The surface to be bound here mixes nonpolar and charged chemistry: leucine and valine side chains lie among acidic, basic and hydrogen-bonding groups. A binder has to cover the former without stranding the latter, which give up water when buried. The target is PTS sugar transporter subunit IIA from Oscillibacter, possibly a single domain of it, and the binder is a 75-residue helical miniprotein. All structures, and every gain, loss or lack of effect described, come from computation rather than measurement.

Target sequence: MKEQIPKFTHFLKGKAAAVSDSDILEKKNIVLNCKSVAPEEAIRACGKLMLESGYIEDGYIQAMLERDSGDSAAVGSHVAIPHGTKDSLEFIQRTGVAVMTYPDGIQWDGRVVRLVIGIASKGEEHLELLNRIVEMIQSEEDTDALVDNATEEELYRQLNG

Starting binder sequence: MEESESEKEKKIEKKIKKLEKRLKNYLELVLSELKQELSSPDFDIEIIKKIIKQAKEKFEKMVEKFLEEVEEDEQ

Predicted structure:
């Protein structure tokens, strides 16, 4: 029966490639109180976290830089959401997020950014994740409160809730 | 509980500015996502529809929150 082969293949993919839904944002990928850097360095920093966590391949980091040069990742309210181009989805191994705070701010495309949320996602997960971030961050005051006061645990809960 | 009319006007103006910033920032994000989907010859109209439907819902939520905040100030 050909259906025996599909079950075996699915089992191996599940074991070898599976990441539980609770791994979208891992606590090791929340880095608080970073020193201010240029936007390119901030993108590379969150990209490195996602690469080390197995969310992406190197090509995605270049795509995030290209996306930022075309449409800035700075979305207002002191937030940047670096993510790649549509053509870079092949570099995403699994959905994942990296969060970095910059208390002194980054000058980014004419805006101030204090919270950087790097995203590797595609399909419906991508839109849903963007919506969660927008719901968490509706004003500069919301972002500033998180950067100034939130712990790693608080950020973890808000983005996974 | 006595607020002057000038103080009431300042509260409303501040809320309107806050709403304006939220709407502008969110609109820019929506347009960026639409532009990215359209940047490829195999764009998916159903993804475009989903982005727009989500934007409609979020704009409605932002307006409702504004109305609730104004009503709370009237109490």
């Amino acid at each position: 029966m050909k259906e025996q082969i599909p079950k075996f293949t699915h089992f191996l993919k599940g074991k070898a490639a599976a990441v539980s839904d609770s791994d979208i944002l891992e606590k090791k990928n929340i880095v608080l109180n970073c020193k201010s850097v240029a936007p390119e360095e901030a993108i590379r920093a969150c990209g490195k976290l996602m690469l080390e966590s197995g969310y992406i391949e190197d090509g995605y980091i270049q795509a995030m830089l290209e996306r930022d040069s075309g449409d800035s990742a700075a979305v207002g309210s002191h937030v940047a959401i670096p993510h790649g181009t549509k053509d870079s989805l092949e570099f995403i191994q699994r959905t994942g997020v990296a969060v970095m705070t910059y208390p002194d701010g980054i000058q980014w495309d004419g805006r101030v950014v204090r919270l950087v949320i790097g995203i590797a996602s595609k399909g419906e997960e991508h839109l849903e994740l963007l919506n969660r971030i927008v719901e968490m961050i509706q004003s500069e005051e919301d972002t500033d409160a998180l950067v100034d006061n939130a712990t790693e645990e608080e950020l973890y809960r808000q983005l996974n809730g | 509980m006595e607020e002057s009319e000038s103080e009431k006007e300042k509260k409303i103006e501040k809320k309107i500015k806050k709403l304006e910033k939220r709407l502008k920032n969110y609109l820019e994000l929506v347009l960026s996502e639409l532009k990215q989907e359209l940047s490829s010859p195999d764009f998916d109209i159903e993804i475009i529809k989903k982005i727009i439907k989500q934007a409609k819902e979020k704009f409605e939520k932002m307006v409702e929150k504004f109305l609730e905040e104004v009503e709370e100030d009237e109490q």

Initially, binder helix 1 meets target R67, D71, H83, K86, R111, H126, L130, V134 and Q138, while helix 2 meets target E124, L127, N131 and E135. Every change is to the binder, and each step is made on, and compared with, the best design so far.

Step 1 is K58F, in helix 2, where the lysine lies against target E135 and forms a salt bridge with it. Predicted binding is stronger, and the change is kept. F58 rests on target N131, V134 and E135, and binder L29 gains contact with target L130. Covering this stretch of helix with a ring seems worth more than an exposed ion pair, even though binder Q54 also loses its hydrogen bond to target N131.

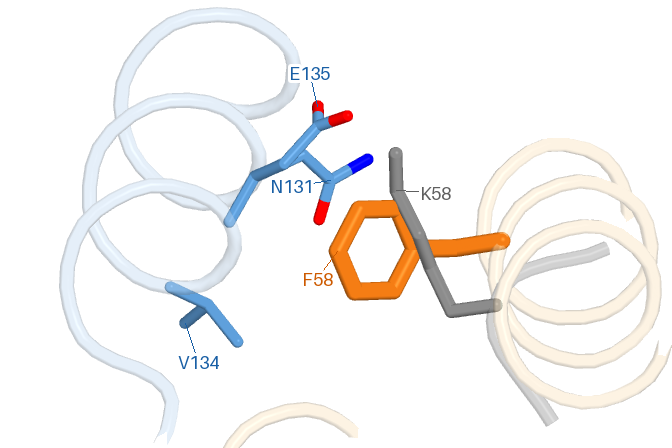
K58F beside target N131, V134 and E135, with the old side chain gray, the new one orange and target residues blue. Each close-up shows one of several predicted models, with close polar atoms joined by dashes; only those that persist from model to model count as bonds in the text.

Step 2, N25T, replaces a helix 1 asparagine that only grazes target V75, G76, S77 and R111. The change is predicted to be damaging and is dropped. T25 contacts target V75, but the salt bridges from binder K21 to target E140 and from binder K35 to target D71 disappear. A β-branched residue may disturb how the helix sits.

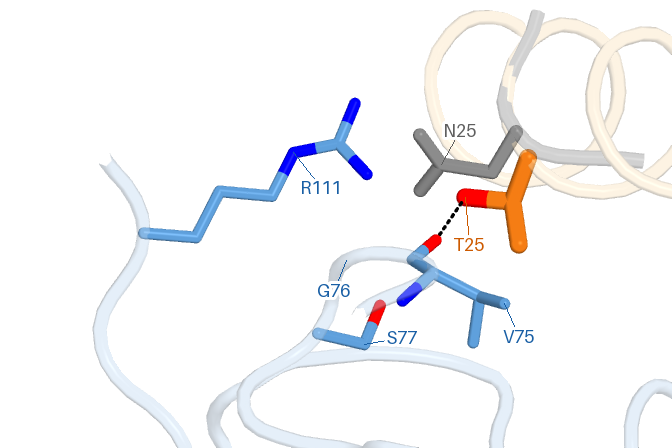
N25T with target V75, G76, S77 and R111.

Step 3 makes S32L in helix 1. The serine hydrogen-bonds to target R67 and D71, with a further backbone bond to R67. Predicted binding is much weaker, so serine stays. L32 touches target D71 but makes none of these bonds, and binder Q36 loses its hold on target K86. A bulky hydrocarbon probably fits poorly between charged groups that a small hydroxyl can satisfy.

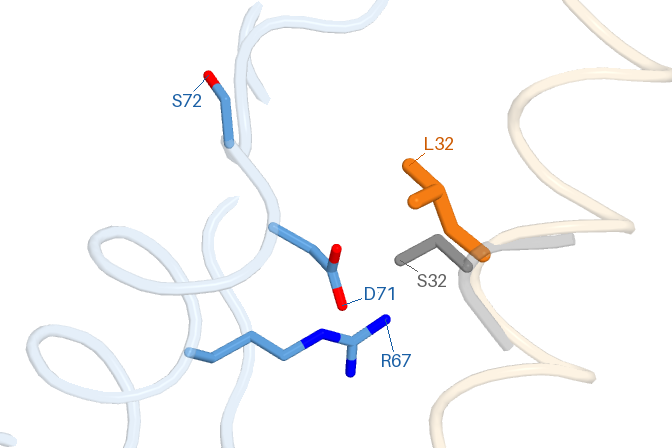
S32L with target R67, D71 and S72.

In step 4, Q54L alters a helix 2 glutamine lying against target L127. The change is predicted to be tolerated but brings no gain, and is not adopted. L54 touches the same leucine, so extra hydrophobicity here apparently adds little.

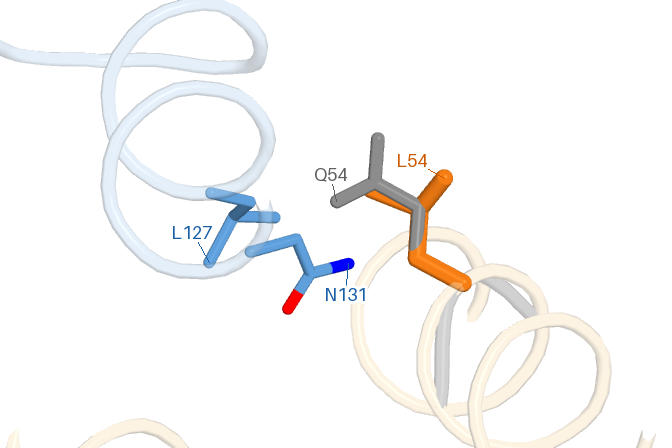
Q54L with target L127 and N131, the earlier binder superposed on the new pose.

Step 5, F43A, removes a ring from the loop between the helices, where it only brushes target K86. Predicted binding is about the same, and F43 is retained. Alanine is equally peripheral, which suggests that the ring contributes little to the interface.

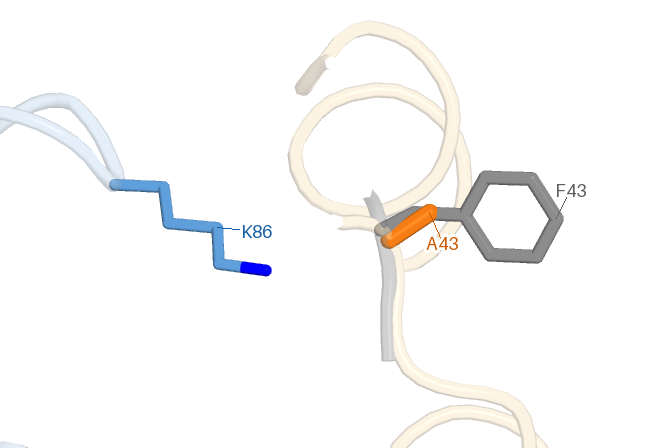
F43A near target K86.

Step 6 introduces E37M in helix 1, whose glutamate lies along target K86 and pairs with its charge. Weaker binding is predicted, and the change is discarded. M37 still touches the lysine but cannot form the salt bridge, so the negative charge is likely what matters here.

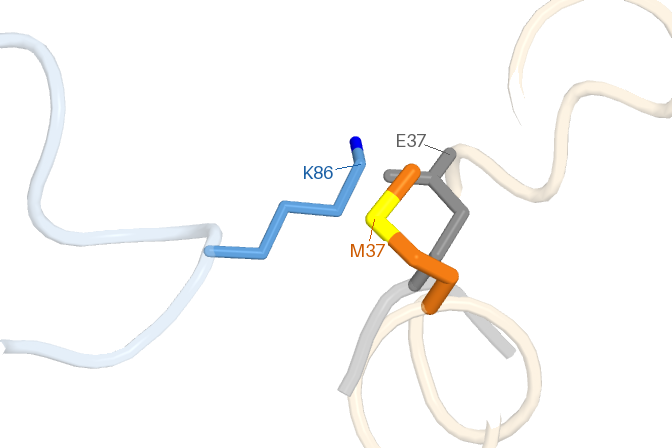
E37M with target K86.

Step 7 tries F43Y at the loop position that skims target K86. This is predicted to be tolerated, leaving the best design so far as it is. The added hydroxyl finds no target partner, consistent with a position at the margin of the site.

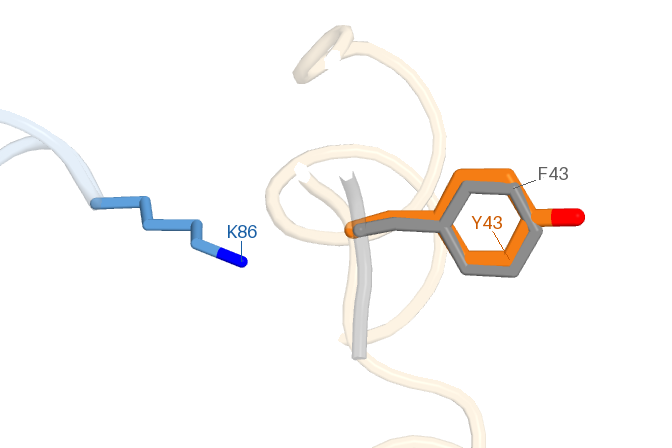
F43Y near target K86.

Step 8 combines I47Y and Q54N in helix 2. I47 has no stable target contact, and Q54 rests on target L127. Predicted binding is much stronger, and both changes are carried forward. Y47 reaches target G123 and L127 and hydrogen-bonds to the G123 backbone, while N54 stays on L127 and hydrogen-bonds to target N131. Each plausibly helps by pairing surface coverage with a polar bond, but their shares cannot be separated.

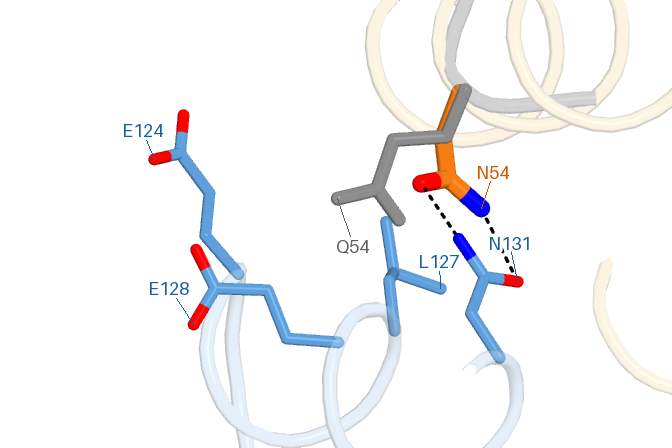
Q54N with target E124, L127, E128 and N131.

Step 9 pairs K21E with R22M in helix 1. K21 now has no lasting target contact, and R22 lies against target Q138. Together they are predicted to be advantageous, and both are kept. E21 touches target S139 and hydrogen-bonds to target S77 and the backbone of E140, despite the nearby negative charge of E140. M22 covers target V134 and Q138, with a backbone-to-backbone bond to the latter. Binder K14 and K18 also gain salt bridges to target E141 and D142, respectively. This end of the helix appears better seated, though neither change can be credited alone.

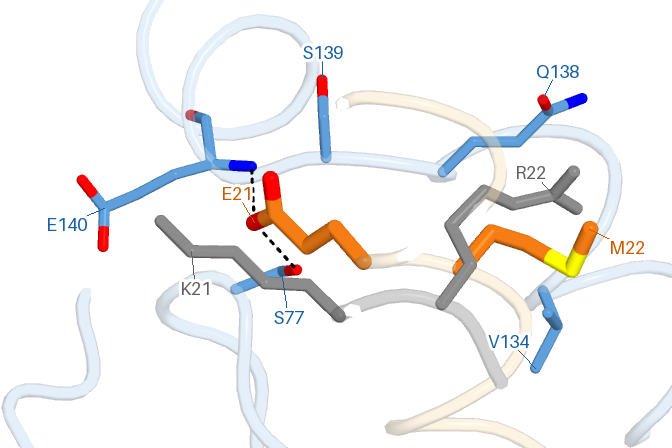
K21E and R22M with target S77, V134, Q138, S139 and E140.

Step 10 makes Q36N and I52V. Q36, in helix 1, touches target R67, T85 and K86 and hydrogen-bonds to the K86 backbone; I52, in helix 2, has no regular target partner. Predicted binding is essentially unchanged, and neither is adopted. The shorter amide reproduces the glutamine's contacts, and V52 stays off the interface. A backbone bond from binder D42 to target K86 is lost without evident cost.

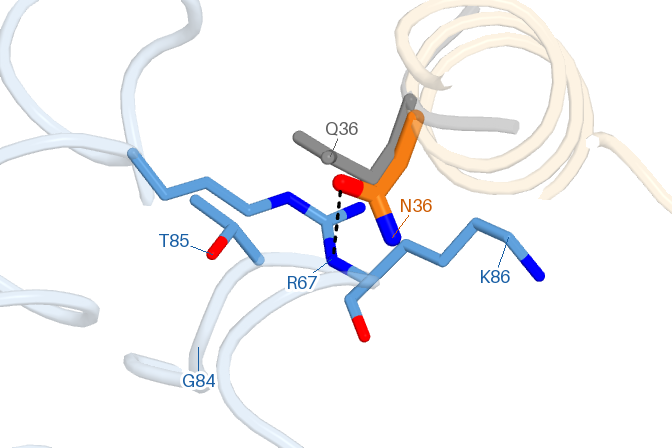
Q36N with target R67, G84, T85 and K86.

Step 11 changes helix 1 with L29T and S32M. L29 sits on target L130, and S32 hydrogen-bonds to target R67 and D71. The pair is predicted to be severely damaging and is rejected. T29 still reaches L130. M32 keeps the backbone bond to R67 and touches D71, but the hydroxyl's bonds are gone, as is the bond from binder Q36 to target K86. The resemblance to S32L points to position 32, although the threonine may contribute.

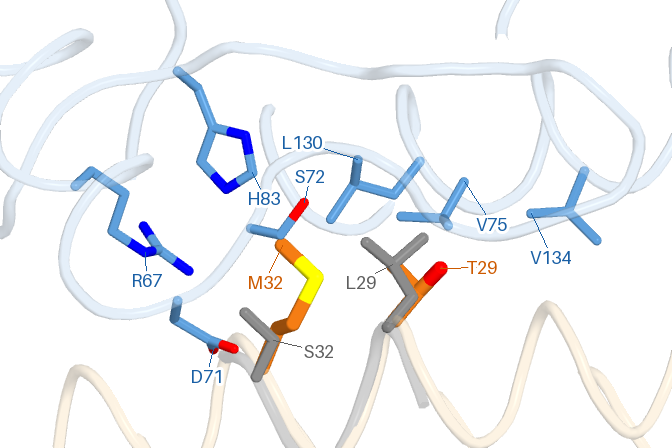
S32M and L29T with target R67, D71, S72, V75, H83, L130 and V134.

In step 12, D44W replaces a loop aspartate at the fringe of target K86, and F58H replaces the ring lying over target N131, V134 and E135. Predicted binding is far weaker, and both are dropped. W44 remains marginal. H58 no longer reaches target V134, nor does binder M22, and binder M62 and K65 lose target E135. Poorer coverage by the smaller, more polar ring is a plausible cause, though an effect of the tryptophan cannot be excluded.

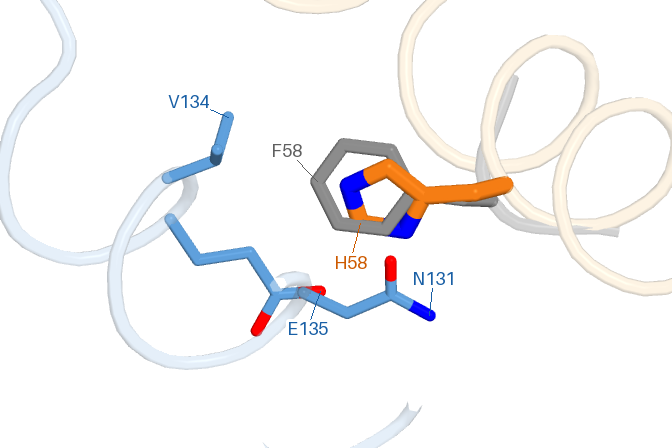
F58H with target N131, V134 and E135.

Step 13 joins L29I, at the contact with target L130, to Q36N, at the contact with target R67, T85 and K86. The combination is predicted to be tolerated and is not kept. I29 touches target V75 as well as L130, and N36 preserves the glutamine's interactions, so both look like equivalent replacements.

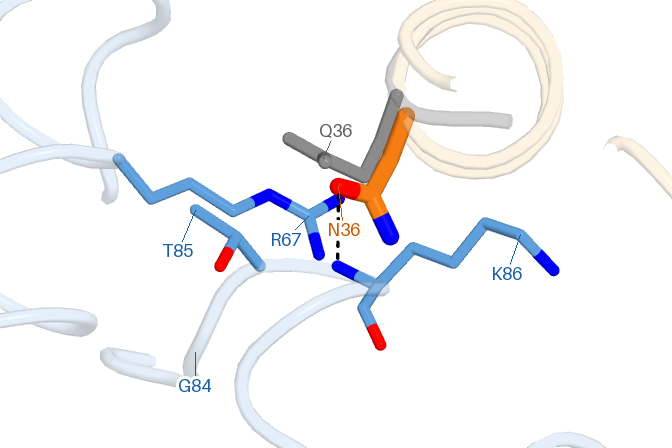
Q36N beside target R67, G84, T85 and K86.

Step 14 combines Q36N, where the glutamine bonds to the target K86 backbone, with P41K, at a loop proline with no steady partner on the target. Predicted binding hardly moves, and the best design so far stands. N36 holds that bond and K41 finds no stable partner. Binder S40 gains a hydrogen bond to target D87 as binder D42 loses its bond to K86, perhaps an even exchange.

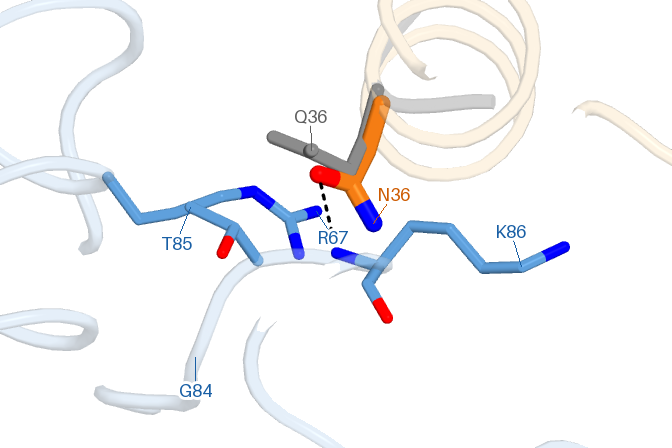
Q36N and the neighboring target residues R67, G84, T85 and K86.

Step 15 places lysines in the loop through P41K and D42K. P41 makes no persistent contact, while the D42 backbone hydrogen-bonds to target K86. The changes are predicted to be tolerated and are set aside. K41 and K42 only skim target D87 and K86, respectively, and binder D44 forms a salt bridge with K86, which may compensate for the lost bond.

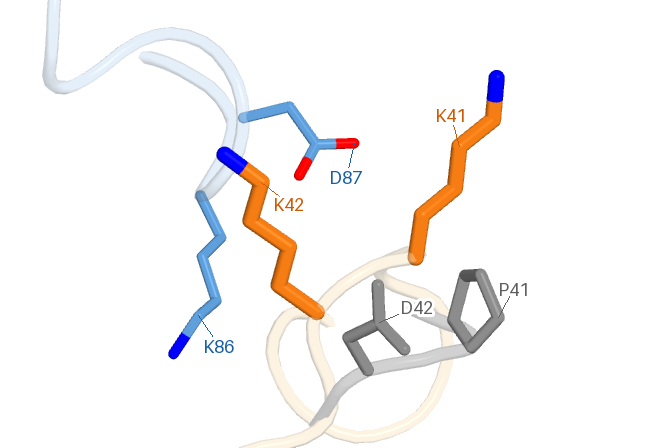
D42K and P41K with target K86 and D87.

Step 16 couples Q36N, next to target R67, T85 and K86, with K50L, which replaces a helix 2 lysine salt-bridged to target E124. No clear difference in binding is predicted, so neither is retained. N36 behaves as before, and L50 lies against target E124 and L127. The added nonpolar contact may offset the missing ion pair.

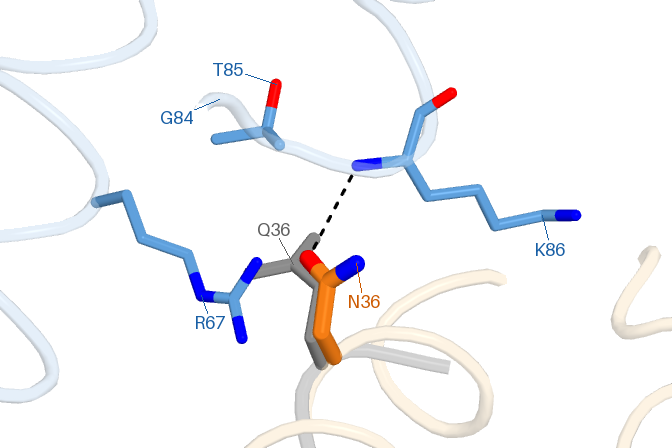
Q36N shown with target R67, G84, T85 and K86.

Step 17 makes L29E and E33Q in helix 1. Both original residues touch target L130, and E33 also forms a salt bridge with target R67 and hydrogen bonds with target H83 and H126. Predicted binding is weaker, and the pair is discarded. Q33 loses this network and only grazes target R67, L127 and L130, while E29 puts a charge against L130. Either could account for the decline.

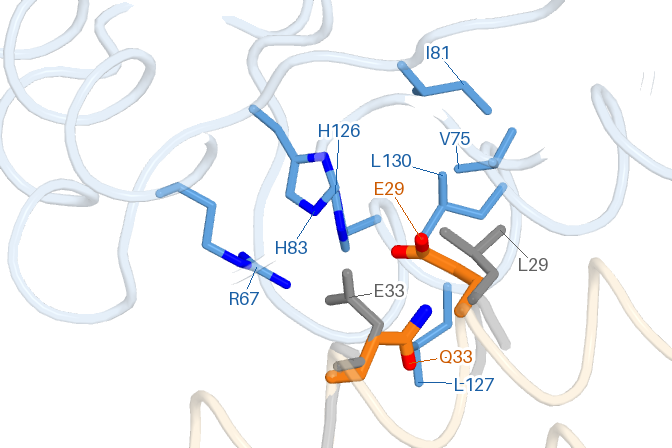
E33Q and L29E with target R67, V75, I81, H83, H126, L127 and L130.

Step 18 pairs Q36N, at the glutamine touching target R67, T85 and K86, with I45P, at a helix 2 residue with no consistent target contact. This is predicted to be tolerated and is not carried forward. N36 again maintains the contacts, and P45 makes none. Proline is probably accommodated because it falls at the start of the helix.

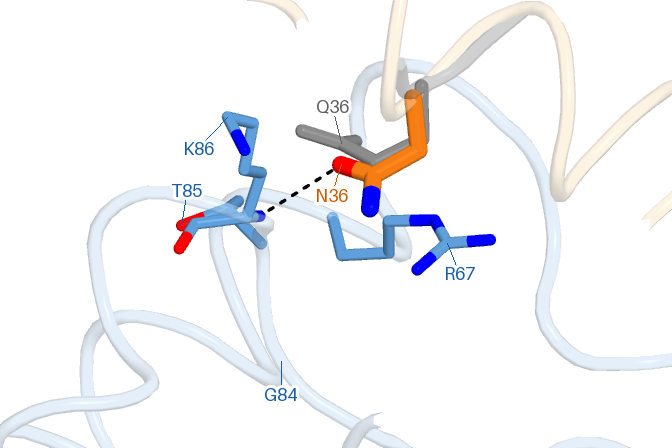
Q36N next to target R67, G84, T85 and K86.

The best design overall is the one from step 9, carrying K21E, R22M, I47Y, Q54N and K58F. Its predicted binding is much stronger than that of the starting design, and its interface is modelled with confidence.

Final binder sequence: MEESESEKEKKIEKKIKKLEEMLKNYLELVLSELKQELSSPDFDIEYIKKIIKNAKEFFEKMVEKFLEEVEEDEQ

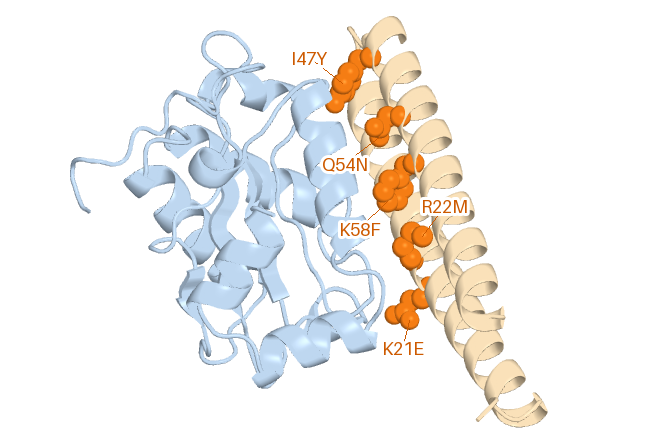
The final complex, with the target pale blue, the binder pale orange and side chains that differ from the start as orange spheres.

The predictions favor a binder that covers the target's helical surface from L127 to V134 while satisfying the polar groups around it. On binder helix 2, this means phenylalanine at 58 over target V134, and the combination of tyrosine at 47, bonded to the target G123 backbone, with asparagine at 54, bonded to target N131. On helix 1, glutamate at 21 with methionine at 22 suits the target surface around S77, V134 and Q138 to E140, and leucine or isoleucine at 29 suits target L130.

The polar side of the site favors a small hydrogen-bonding serine at binder position 32 for target R67 and D71, an amide of either length at 36, and an acid at 37 for target K86. The acid at 33, which engages target R67, H83 and H126, also seems worth preserving. Bulky nonpolar residues at 32, methionine at 37 and threonine at 25 are predicted to be damaging. Histidine at 58, and glutamate at 29 with glutamine at 33, also warrant caution, though they are seen only in paired changes. Binder positions 41 to 43, 45, 50 and 52 accept the substitutions tried, with no predicted gain.